The target is antibiotic biosynthesis monooxygenase from a Chloroflexota bacterium: MYAQVSSITLQPGKVDEWLAITRDAILPAAQERPGFVSALILVDREKHTGIGISIWETEADVDAVASSGFYQEQVAKVAGCLVGTAERQVLEVAIQVRR

The starting antibody Fv, numbered sequentially along its heavy chain (HC) and light chain (LC): VH: EVKLEESGGGLVQPGGSMKLSCAASGFDDDVNFDNWVRQSPEKGLEWVAEIISVNDDEAIYYAESVKERFTILRDDSKSSVYLQMNSLRAEDTGIYYCSRLRFVSGENGALIMDVWGAGTTVTVSS VL: DIQMTQSPTSLSASVGETVTITCRTSENVYNFLTWYQQKQGKSPQVLVYNAENLLDGVPSRFSGSGSGTQYSLKINSLQPEDFGTYYCQHRFFRPWTFGGGTKLEIK

Here is the predicted structure of the unmutated complex.
Amino acid sequence: MYAQVSSITLQPGKVDEWLAITRDAILPAAQERPGFVSALILVDREKHTGIGISIWETEADVDAVASSGFYQEQVAKVAGCLVGTAERQVLEVAIQVRR
Amino acid sequence: EVKLEESGGGLVQPGGSMKLSCAASGFDDDVNFDNWVRQSPEKGLEWVAEIISVNDDEAIYYAESVKERFTILRDDSKSSVYLQMNSLRAEDTGIYYCSRLRFVSGENGALIMDVWGAGTTVTVSS
Amino acid sequence: DIQMTQSPTSLSASVGETVTITCRTSENVYNFLTWYQQKQGKSPQVLVYNAENLLDGVPSRFSGSGSGTQYSLKINSLQPEDFGTYYCQHRFFRPWTFGGGTKLEIK
Repeated sequence: MYAQVSSITLQPGKVDEWLAITRDAILPAAQERPGFVSALILVDREKHTGIGISIWETEADVDAVASSGFYQEQVAKVAGCLVGTAERQVLEVAIQVRR
Repeated sequence: EVKLEESGGGLVQPGGSMKLSCAASGFDDDVNFDNWVRQSPEKGLEWVAEIISVNDDEAIYYAESVKERFTILRDDSKSSVYLQMNSLRAEDTGIYYCSRLRFVSGENGALIMDVWGAGTTVTVSS
Repeated sequence: DIQMTQSPTSLSASVGETVTITCRTSENVYNFLTWYQQKQGKSPQVLVYNAENLLDGVPSRFSGSGSGTQYSLKINSLQPEDFGTYYCQHRFFRPWTFGGGTKLEIK
């Protein structure tokens, strides 16, 4: 499995808007893509920073998120909430533990 | 100066096939969002299909009403996108537009369907 | 699919009047709503994007407002070139559905 990690800085007062768009537009669309497994949305409300983590079955699935234009489409939805640009990484899920 | 131009429309019988072309010029973007939208008196404007092009990769989406009958194809050497329409029905009659999204950056960032061709007419009639 | 209901379907008005066209969505589209103008025989043109942002070059007599499931386009002091058909469209989640249109005619 592979993780996409997106790191962002948010404009003051835009955290809840970012979270609402992510919950109601971005994550539903991501769940329809081939190979989607799960997601975590992390926020630091004091620093106005966020991290979106999505888990995908294969490297091809996570690479297609960007190569298909899907990532760019979703980032455009929240562009008005950001300071600067989003930072994207792709990492292998080496260890995962669930209860 | 950016431009889209549709061609390939005409008269066709029900069950027939037709291929529409959308030729793009003047664009200098790495990611392109191309849409087909049709218009009829009965249904107004109706989104039909989309291709997102990123280098040699693509993602394609269809409206349920045309899924499995219509196919988007792309030819980068001609800067063109095609709509192959099979098993045509009377309800497919209309003016077919291609449209390319433009990204408006900054505080009010958005993807908008700002560039449209003039349209090509498809008539499906016995 | 998100249904888009425009009202009125048609509207007659005189030059200089102010008109308002509404678009109701079947679910929240989070202001991802675009207003288009279409003149007879031409393709649609963007007026307002994200519910309230005027595209560069569009006259300031046009304004958009709304949130949630209700959106409006207002045209102050109508000009002869404003007659035509107006459409709303959302781009929240596929499919990208349009409203049924509002035909604005000269009285």

Every structure and every effect on binding described here comes from computation, not experiment.

If candidate 1 introduces HC p.Ile52Val + HC p.Ala59Thr + HC p.Phe103Ser + LC p.Phe32Tyr, the predicted verdict for binding is a large impairment. In the starting design, HC Ile52, Ala59 and Phe103 rest on target Gly69, Ser68 and Ala76, respectively, while LC Phe32 lies against target Ile21 and Lys77. The mutations shrink these nonpolar side chains or add hydroxyls to them. The variant cannot be placed reliably, and this result alone singles out no mutation. The start remains the running best.

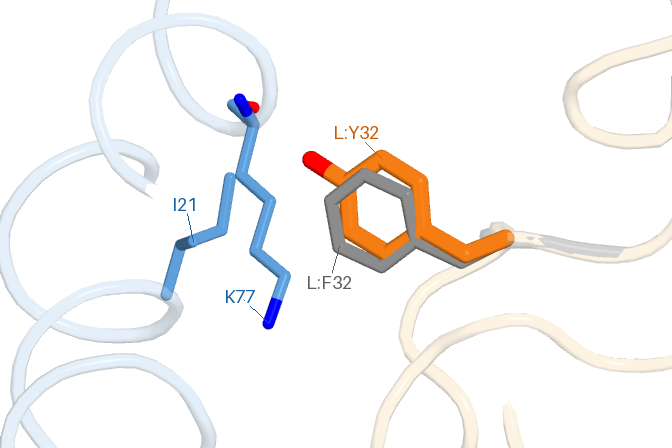
LC p.Phe32Tyr overlaid on the earlier pose by target Ile21 and Lys77, with the old side chain gray, the new one orange and target residues blue. Throughout, dashed lines are the polar contacts of just the one model drawn; only those that persist from model to model count as bonds in the text.

Candidate 2, HC p.Leu111Ile in CDR-H3, is predicted to weaken binding greatly. The leucine sits against Glu73 and Ala76 on a target helix, whereas the isoleucine variant has no dependable pose. The two side chains match in size, so branching nearer the backbone may spoil the fit.

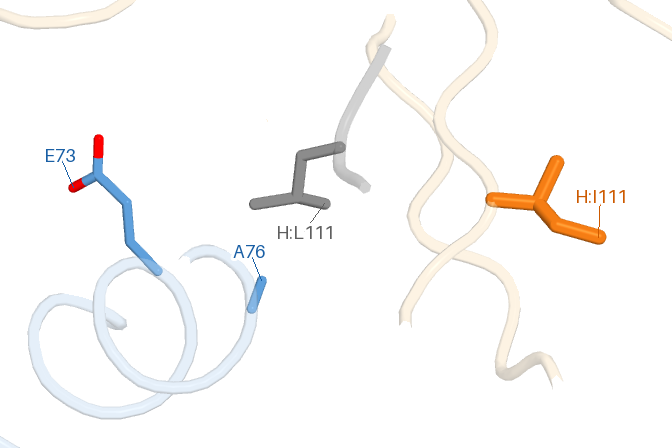
HC p.Leu111Ile overlaid on the earlier pose by target Glu73 and Ala76.

For candidate 3, HC p.Asn55Gly + LC p.Tyr30Asn + LC p.Phe92Tyr + LC p.Phe93Tyr, the predicted direction of binding is downward. Beforehand, LC Tyr30 hydrogen-bonds to target Asp24, and LC Phe92 covers target Asp24 and Ala25 while making a backbone hydrogen bond to target Lys77. The other two positions have no stable contact. The new arrangement is uncertain, but disruption around target Asp24 is a plausible cost.

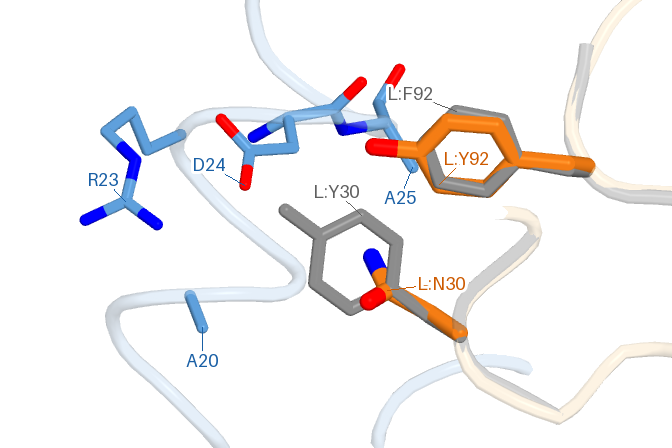
LC p.Phe92Tyr + LC p.Tyr30Asn overlaid on the earlier pose by target Ala20, Arg23, Asp24 and Ala25.

If LC p.Phe32Tyr is introduced alone, as candidate 4, binding is expected to suffer badly. This CDR-L1 ring originally meets target Ile21 and Lys77, and adding one hydroxyl leaves no trustworthy pose. The site may lack both room and a partner for a polar tip.

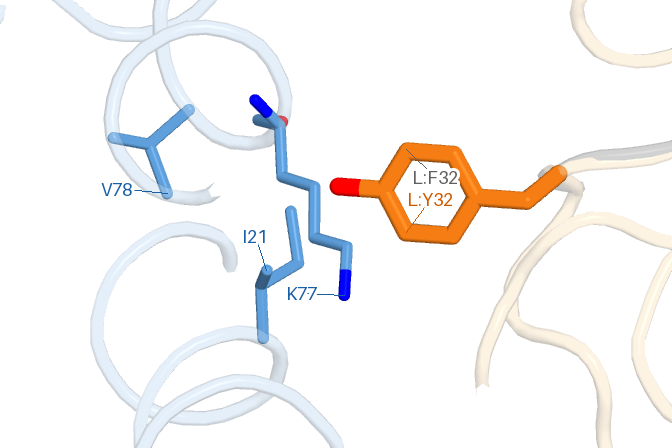
LC p.Phe32Tyr overlaid on the earlier pose by target Ile21, Lys77 and Val78.

Candidate 5, HC p.Val31Leu in CDR-H1, sharply weakens modelled binding. The valine only grazes target Gln72, and the leucine's placement is uncertain. So light a contact does not explain so large a loss.

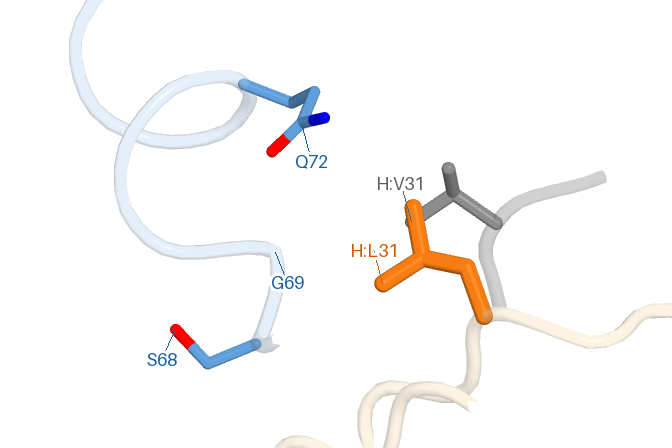
HC p.Val31Leu near target Ser68, Gly69 and Gln72.

For candidate 6, LC p.Phe92Lys, predicted binding moves steeply upward. This CDR-L3 lysine keeps the phenylalanine's packing against target Asp24 and Ala25 and its backbone hydrogen bond to target Lys77. Neighbouring LC Phe93 gains contact with target Ala25, while HC Leu111 loses its packing against target Ala76. Lysine's hydrocarbon stem can stand in for a ring, and its positive charge may suit the acidic target Asp24, although no salt bridge appears. This becomes the running best.

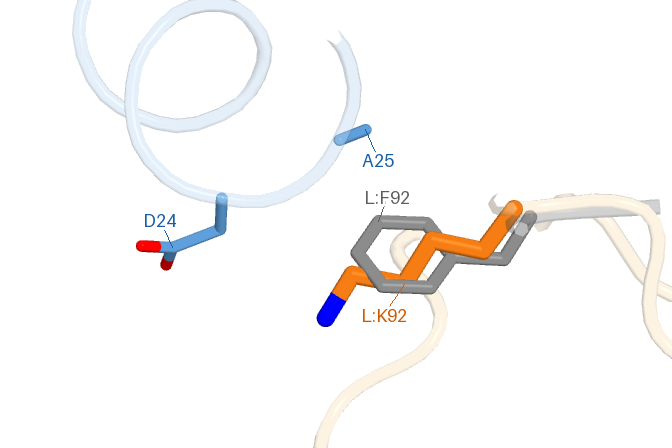
LC p.Phe92Lys beside target Asp24 and Ala25.

If candidate 7 adds HC p.Ala59Ser + HC p.Phe103Val + HC p.Gly109Asn + LC p.Phe93Tyr, the computed verdict for binding is impairment. HC Ser59 turns faint contacts with target Arg33 and Ser68 into hydrogen bonds, and HC Asn109 brushes target Ala79 as well as Ala76. However, HC Val103 loses the ring's light touch on target Gln72 and Ala76. LC Tyr93 only skims target Asp24 and Ala25, where phenylalanine rests on Ala25 and Pro28. The lost nonpolar packing may outweigh the new hydrogen bonds.

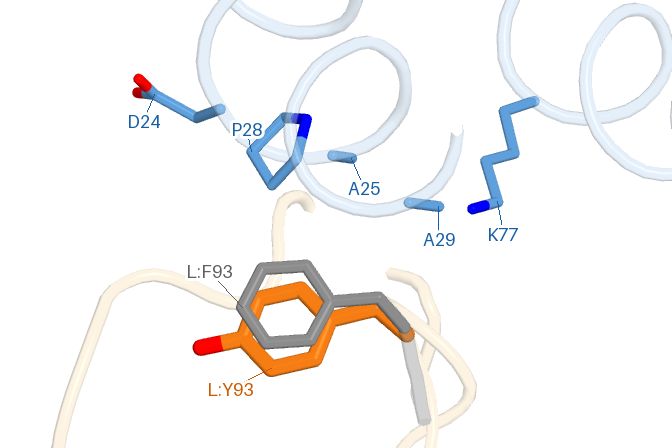
LC p.Phe93Tyr among target Asp24, Ala25, Pro28, Ala29 and Lys77.

Candidate 8, HC p.Val31Thr + HC p.Leu111Arg + LC p.Phe32Gln + LC p.Lys92Asn, is predicted to weaken binding severely. In the running best, HC Val31 grazes target Gly69, HC Leu111 leans on target Glu73, and LC Phe32 meets target Ile21 and Lys77. All three become polar, and LC position 92 loses its charge beside target Asp24. No reliable pose emerges, and the four effects cannot be separated.

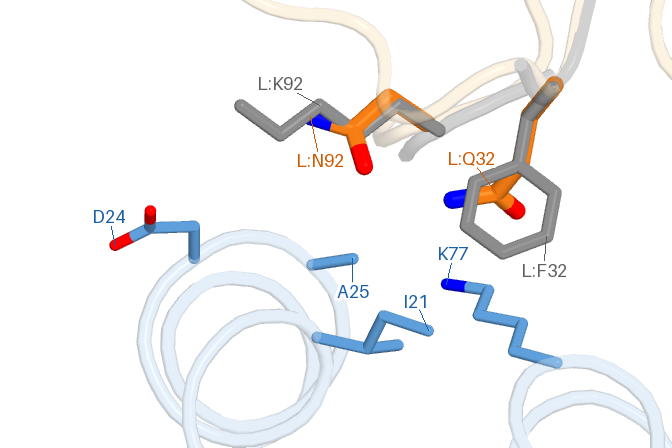
LC p.Lys92Asn + LC p.Phe32Gln overlaid on the earlier pose by target Ile21, Asp24, Ala25 and Lys77.

For candidate 9, HC p.Ser53Gly + HC p.Phe103Tyr + HC p.Leu111Ile + LC p.Pro95Ala, expected binding heads far downward. HC Phe103 and Leu111 face the target helix bearing Gln72, Glu73 and Ala76, while the other two residues make no lasting contact. The new contacts are unresolved. HC p.Leu111Ile, damaging alone in candidate 2, is a likely contributor.

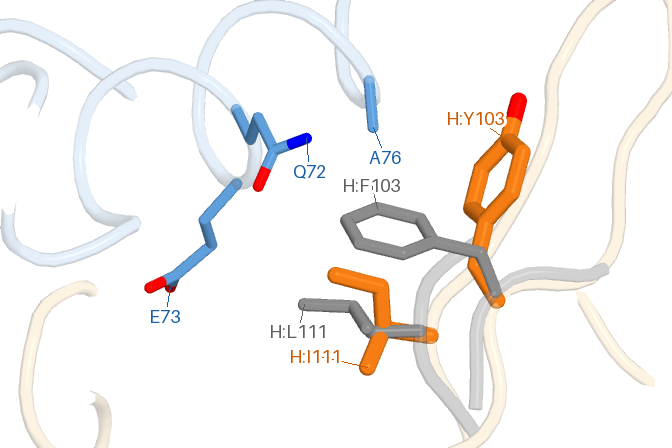
HC p.Phe103Tyr + HC p.Leu111Ile overlaid on the earlier pose by target Gln72, Glu73 and Ala76.

If candidate 10 introduces LC p.Phe32Tyr with LC Lys92 now in place, the predicted verdict is a large loss of binding. Packing against target Ile21 and Lys77 again gives way to an uncertain pose, so the lysine apparently does not make the hydroxyl acceptable.

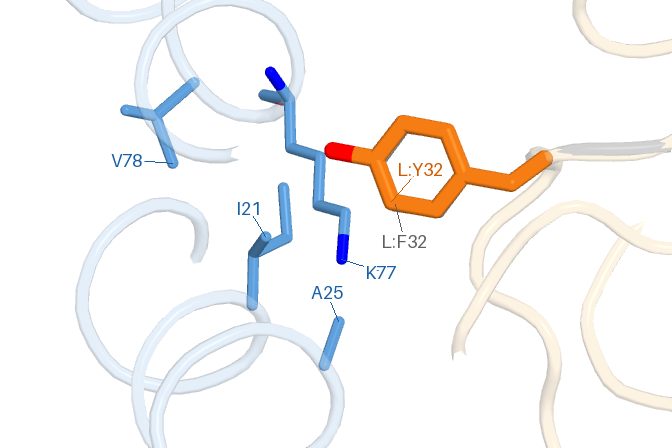
LC p.Phe32Tyr overlaid on the earlier pose by target Ile21, Ala25, Lys77 and Val78.

Candidate 11, LC p.Phe32Trp, greatly weakens computed binding. Phenylalanine fits against target Ile21 and Lys77, but the larger indole cannot be positioned with confidence. Together with the tyrosine results, this suggests a site with little spare room.

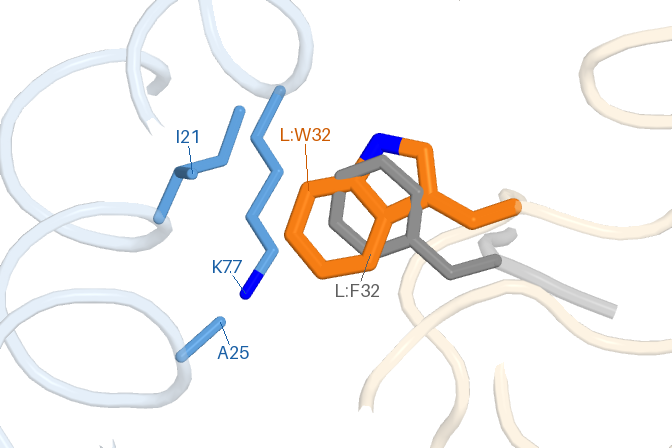
LC p.Phe32Trp near target Ile21, Ala25 and Lys77.

For candidate 12, LC p.Phe93Asn, the predicted direction of binding is sharply downward. The ring lies on target Ala25 and Pro28, and the variant has no settled pose. A small polar amide is probably a poor cover for this nonpolar patch of helix.

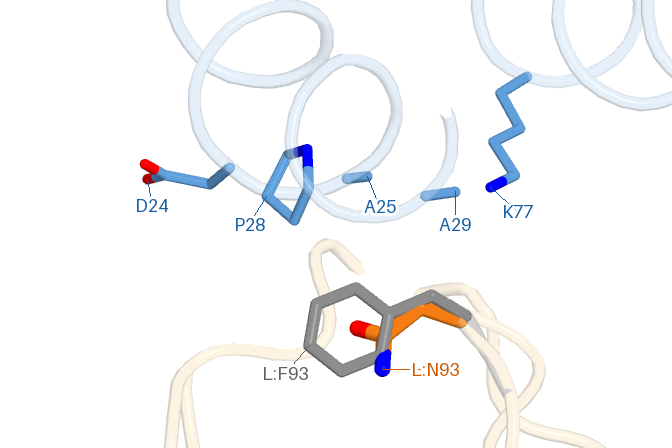
LC p.Phe93Asn overlaid on the earlier pose by target Asp24, Ala25, Pro28, Ala29 and Lys77.

If candidate 13 introduces HC p.Val31Arg, binding is expected to be much impaired. Valine's faint touch on target Gly69 disappears, and arginine finds no consistent partner. HC Ile52 gains packing against target Ser68, but LC Phe93 loses its hold on target Ala25. Changes in both chains hint that the longer side chain shifts how the antibody sits.

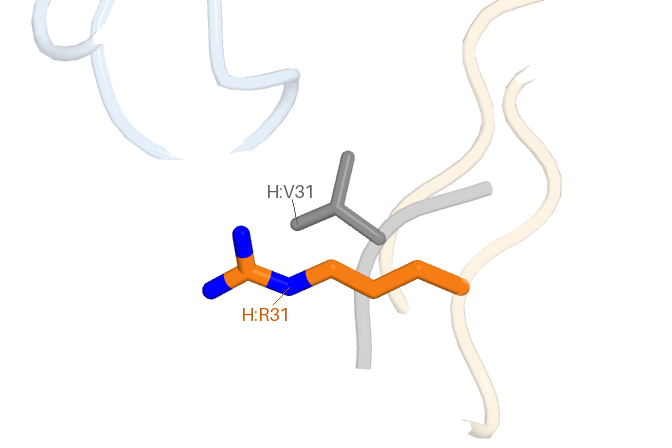
HC p.Val31Arg, with the old binder overlaid on the new pose and no target residue close enough to draw.

Candidate 14, HC p.Asp57Ser in CDR-H2, is predicted to strengthen binding. Serine stays against target Ser67 but gives up aspartate's hydrogen bond to it. Elsewhere, HC Ala59 settles onto target Ser68 and HC Asn108 onto target Thr85, while HC Glu50 comes near the like-charged target Glu73. The smaller, neutral residue may allow closer packing that offsets both the lost bond and the repulsion. The mutation joins LC Lys92 in the running best.

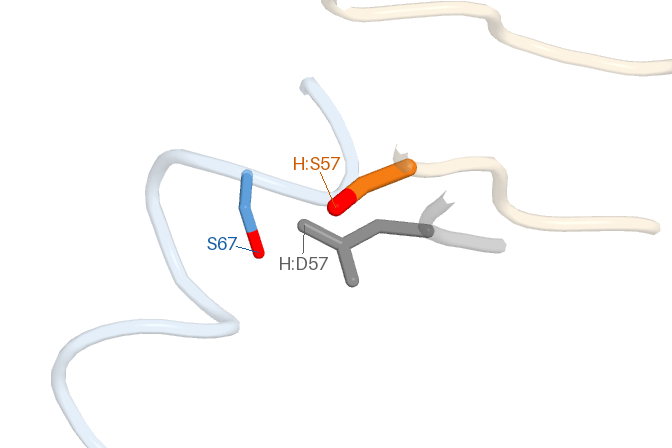
HC p.Asp57Ser beside target Ser67.

For candidate 15, HC p.Glu58Asp, modelled binding moves downward. Shortening the side chain removes a marginal contact with target Ser67. HC Phe33 also loses its packing against target Glu73, as does HC Ala59 against target Ser68. These losses seem to matter more than any relief from HC Glu50 parting from target Glu73.

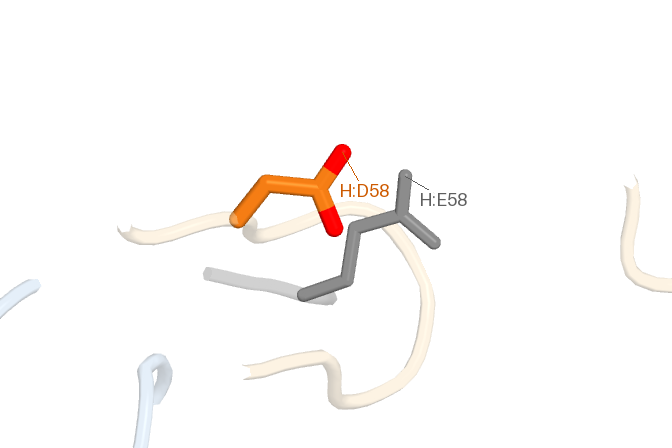
HC p.Glu58Asp, with no target residue close enough to draw.

If candidate 16 introduces HC p.Asn55Gly + HC p.Asn108Gly + HC p.Met113Glu + LC p.Phe32Met, the predicted verdict for binding is improvement. LC Met32 preserves the packing against target Ile21 and Lys77, plausibly because a flexible nonpolar chain fits where enlarged rings do not. HC Gly108 trades asparagine's contact with target Thr85 for light touches on target Val75, Ala79, Leu82 and Gly84. HC positions 55 and 113 have no stable target contact before or after. HC Phe103 gains packing against target Gln72, while HC Leu111 loses it against target Glu73. No single mutation can take the credit, and all four enter the running best.

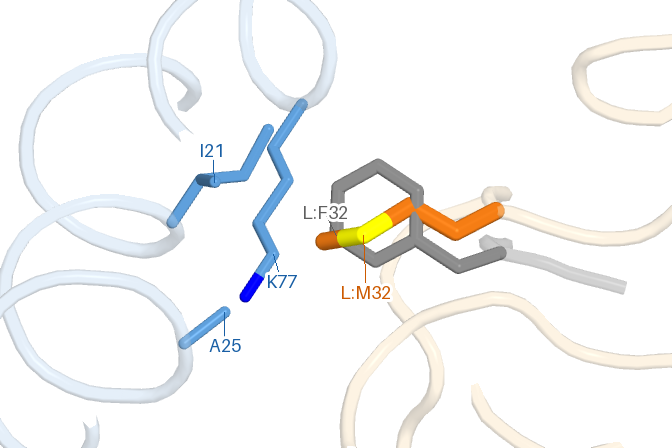
LC p.Phe32Met near target Ile21, Ala25 and Lys77.

Candidate 17, LC p.Tyr30Asn in CDR-L1, is expected to weaken binding greatly. Tyrosine spreads across target Ala20, Ile21 and Asp24 and hydrogen-bonds to that aspartate. The variant has no reliable pose, and asparagine is probably too short to do both jobs.

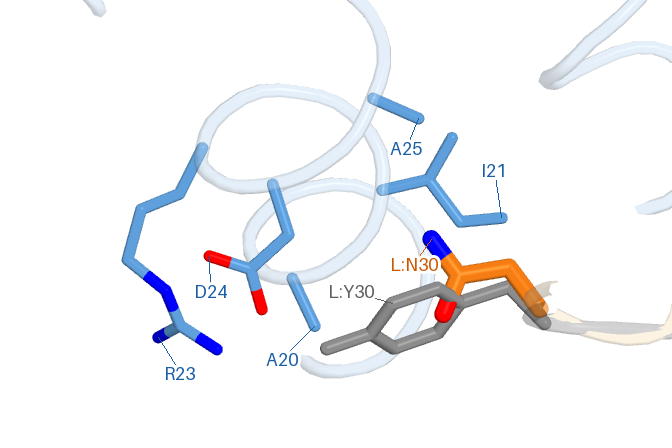
LC p.Tyr30Asn overlaid on the earlier pose by target Ala20, Ile21, Arg23, Asp24 and Ala25.

The overall best is candidate 16, which is predicted to bind far better than the start and has a confidently modelled interface. It carries HC p.Asn55Gly + HC p.Asp57Ser + HC p.Asn108Gly + HC p.Met113Glu + LC p.Phe32Met + LC p.Phe92Lys.

Its sequence: VH: EVKLEESGGGLVQPGGSMKLSCAASGFDDDVNFDNWVRQSPEKGLEWVAEIISVGDSEAIYYAESVKERFTILRDDSKSSVYLQMNSLRAEDTGIYYCSRLRFVSGEGGALIEDVWGAGTTVTVSS VL: DIQMTQSPTSLSASVGETVTITCRTSENVYNMLTWYQQKQGKSPQVLVYNAENLLDGVPSRFSGSGSGTQYSLKINSLQPEDFGTYYCQHRKFRPWTFGGGTKLEIK

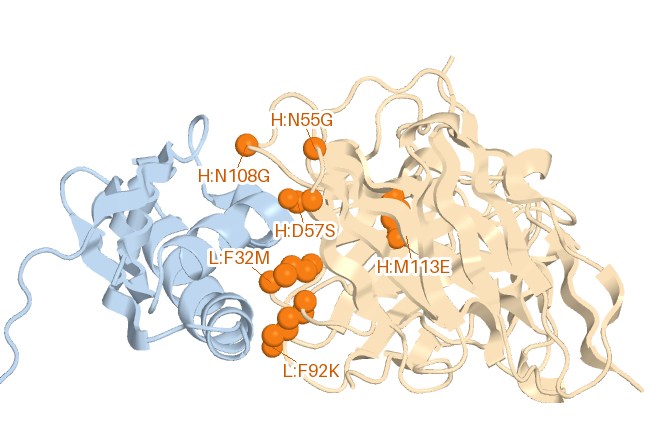
The whole final complex, with the target pale blue, the binder pale orange and side chains that differ from the start as orange spheres.

The predictions favor a light chain that closely covers the target's helical stretch from Ala20 to Pro28. That means tyrosine at LC 30 to pack and hydrogen-bond with target Asp24, and methionine or phenylalanine at LC 32 against target Ile21 and Lys77. Lysine is preferred to phenylalanine at LC 92, where the backbone hydrogen bond to target Lys77 persists, and phenylalanine at LC 93 suits target Ala25 and Pro28. Target Glu73 is held by a salt bridge from LC Arg94 and by the rings of LC Trp96 and HC Phe33, although no candidate tests these three.

On the heavy chain, the predictions favor a small neutral serine at HC 57, which joins HC Val54 and Ala59 along target Ser67 and Ser68. They also favor keeping HC Leu111 against target Ala76 and, less certainly, HC Phe103 against target Gln72. They argue against tyrosine or tryptophan at LC 32, asparagine at LC 30 or 93, and isoleucine at HC 111. Lengthening HC Val31 or shortening HC Glu58 is also disfavored, even though those residues hardly reach the target.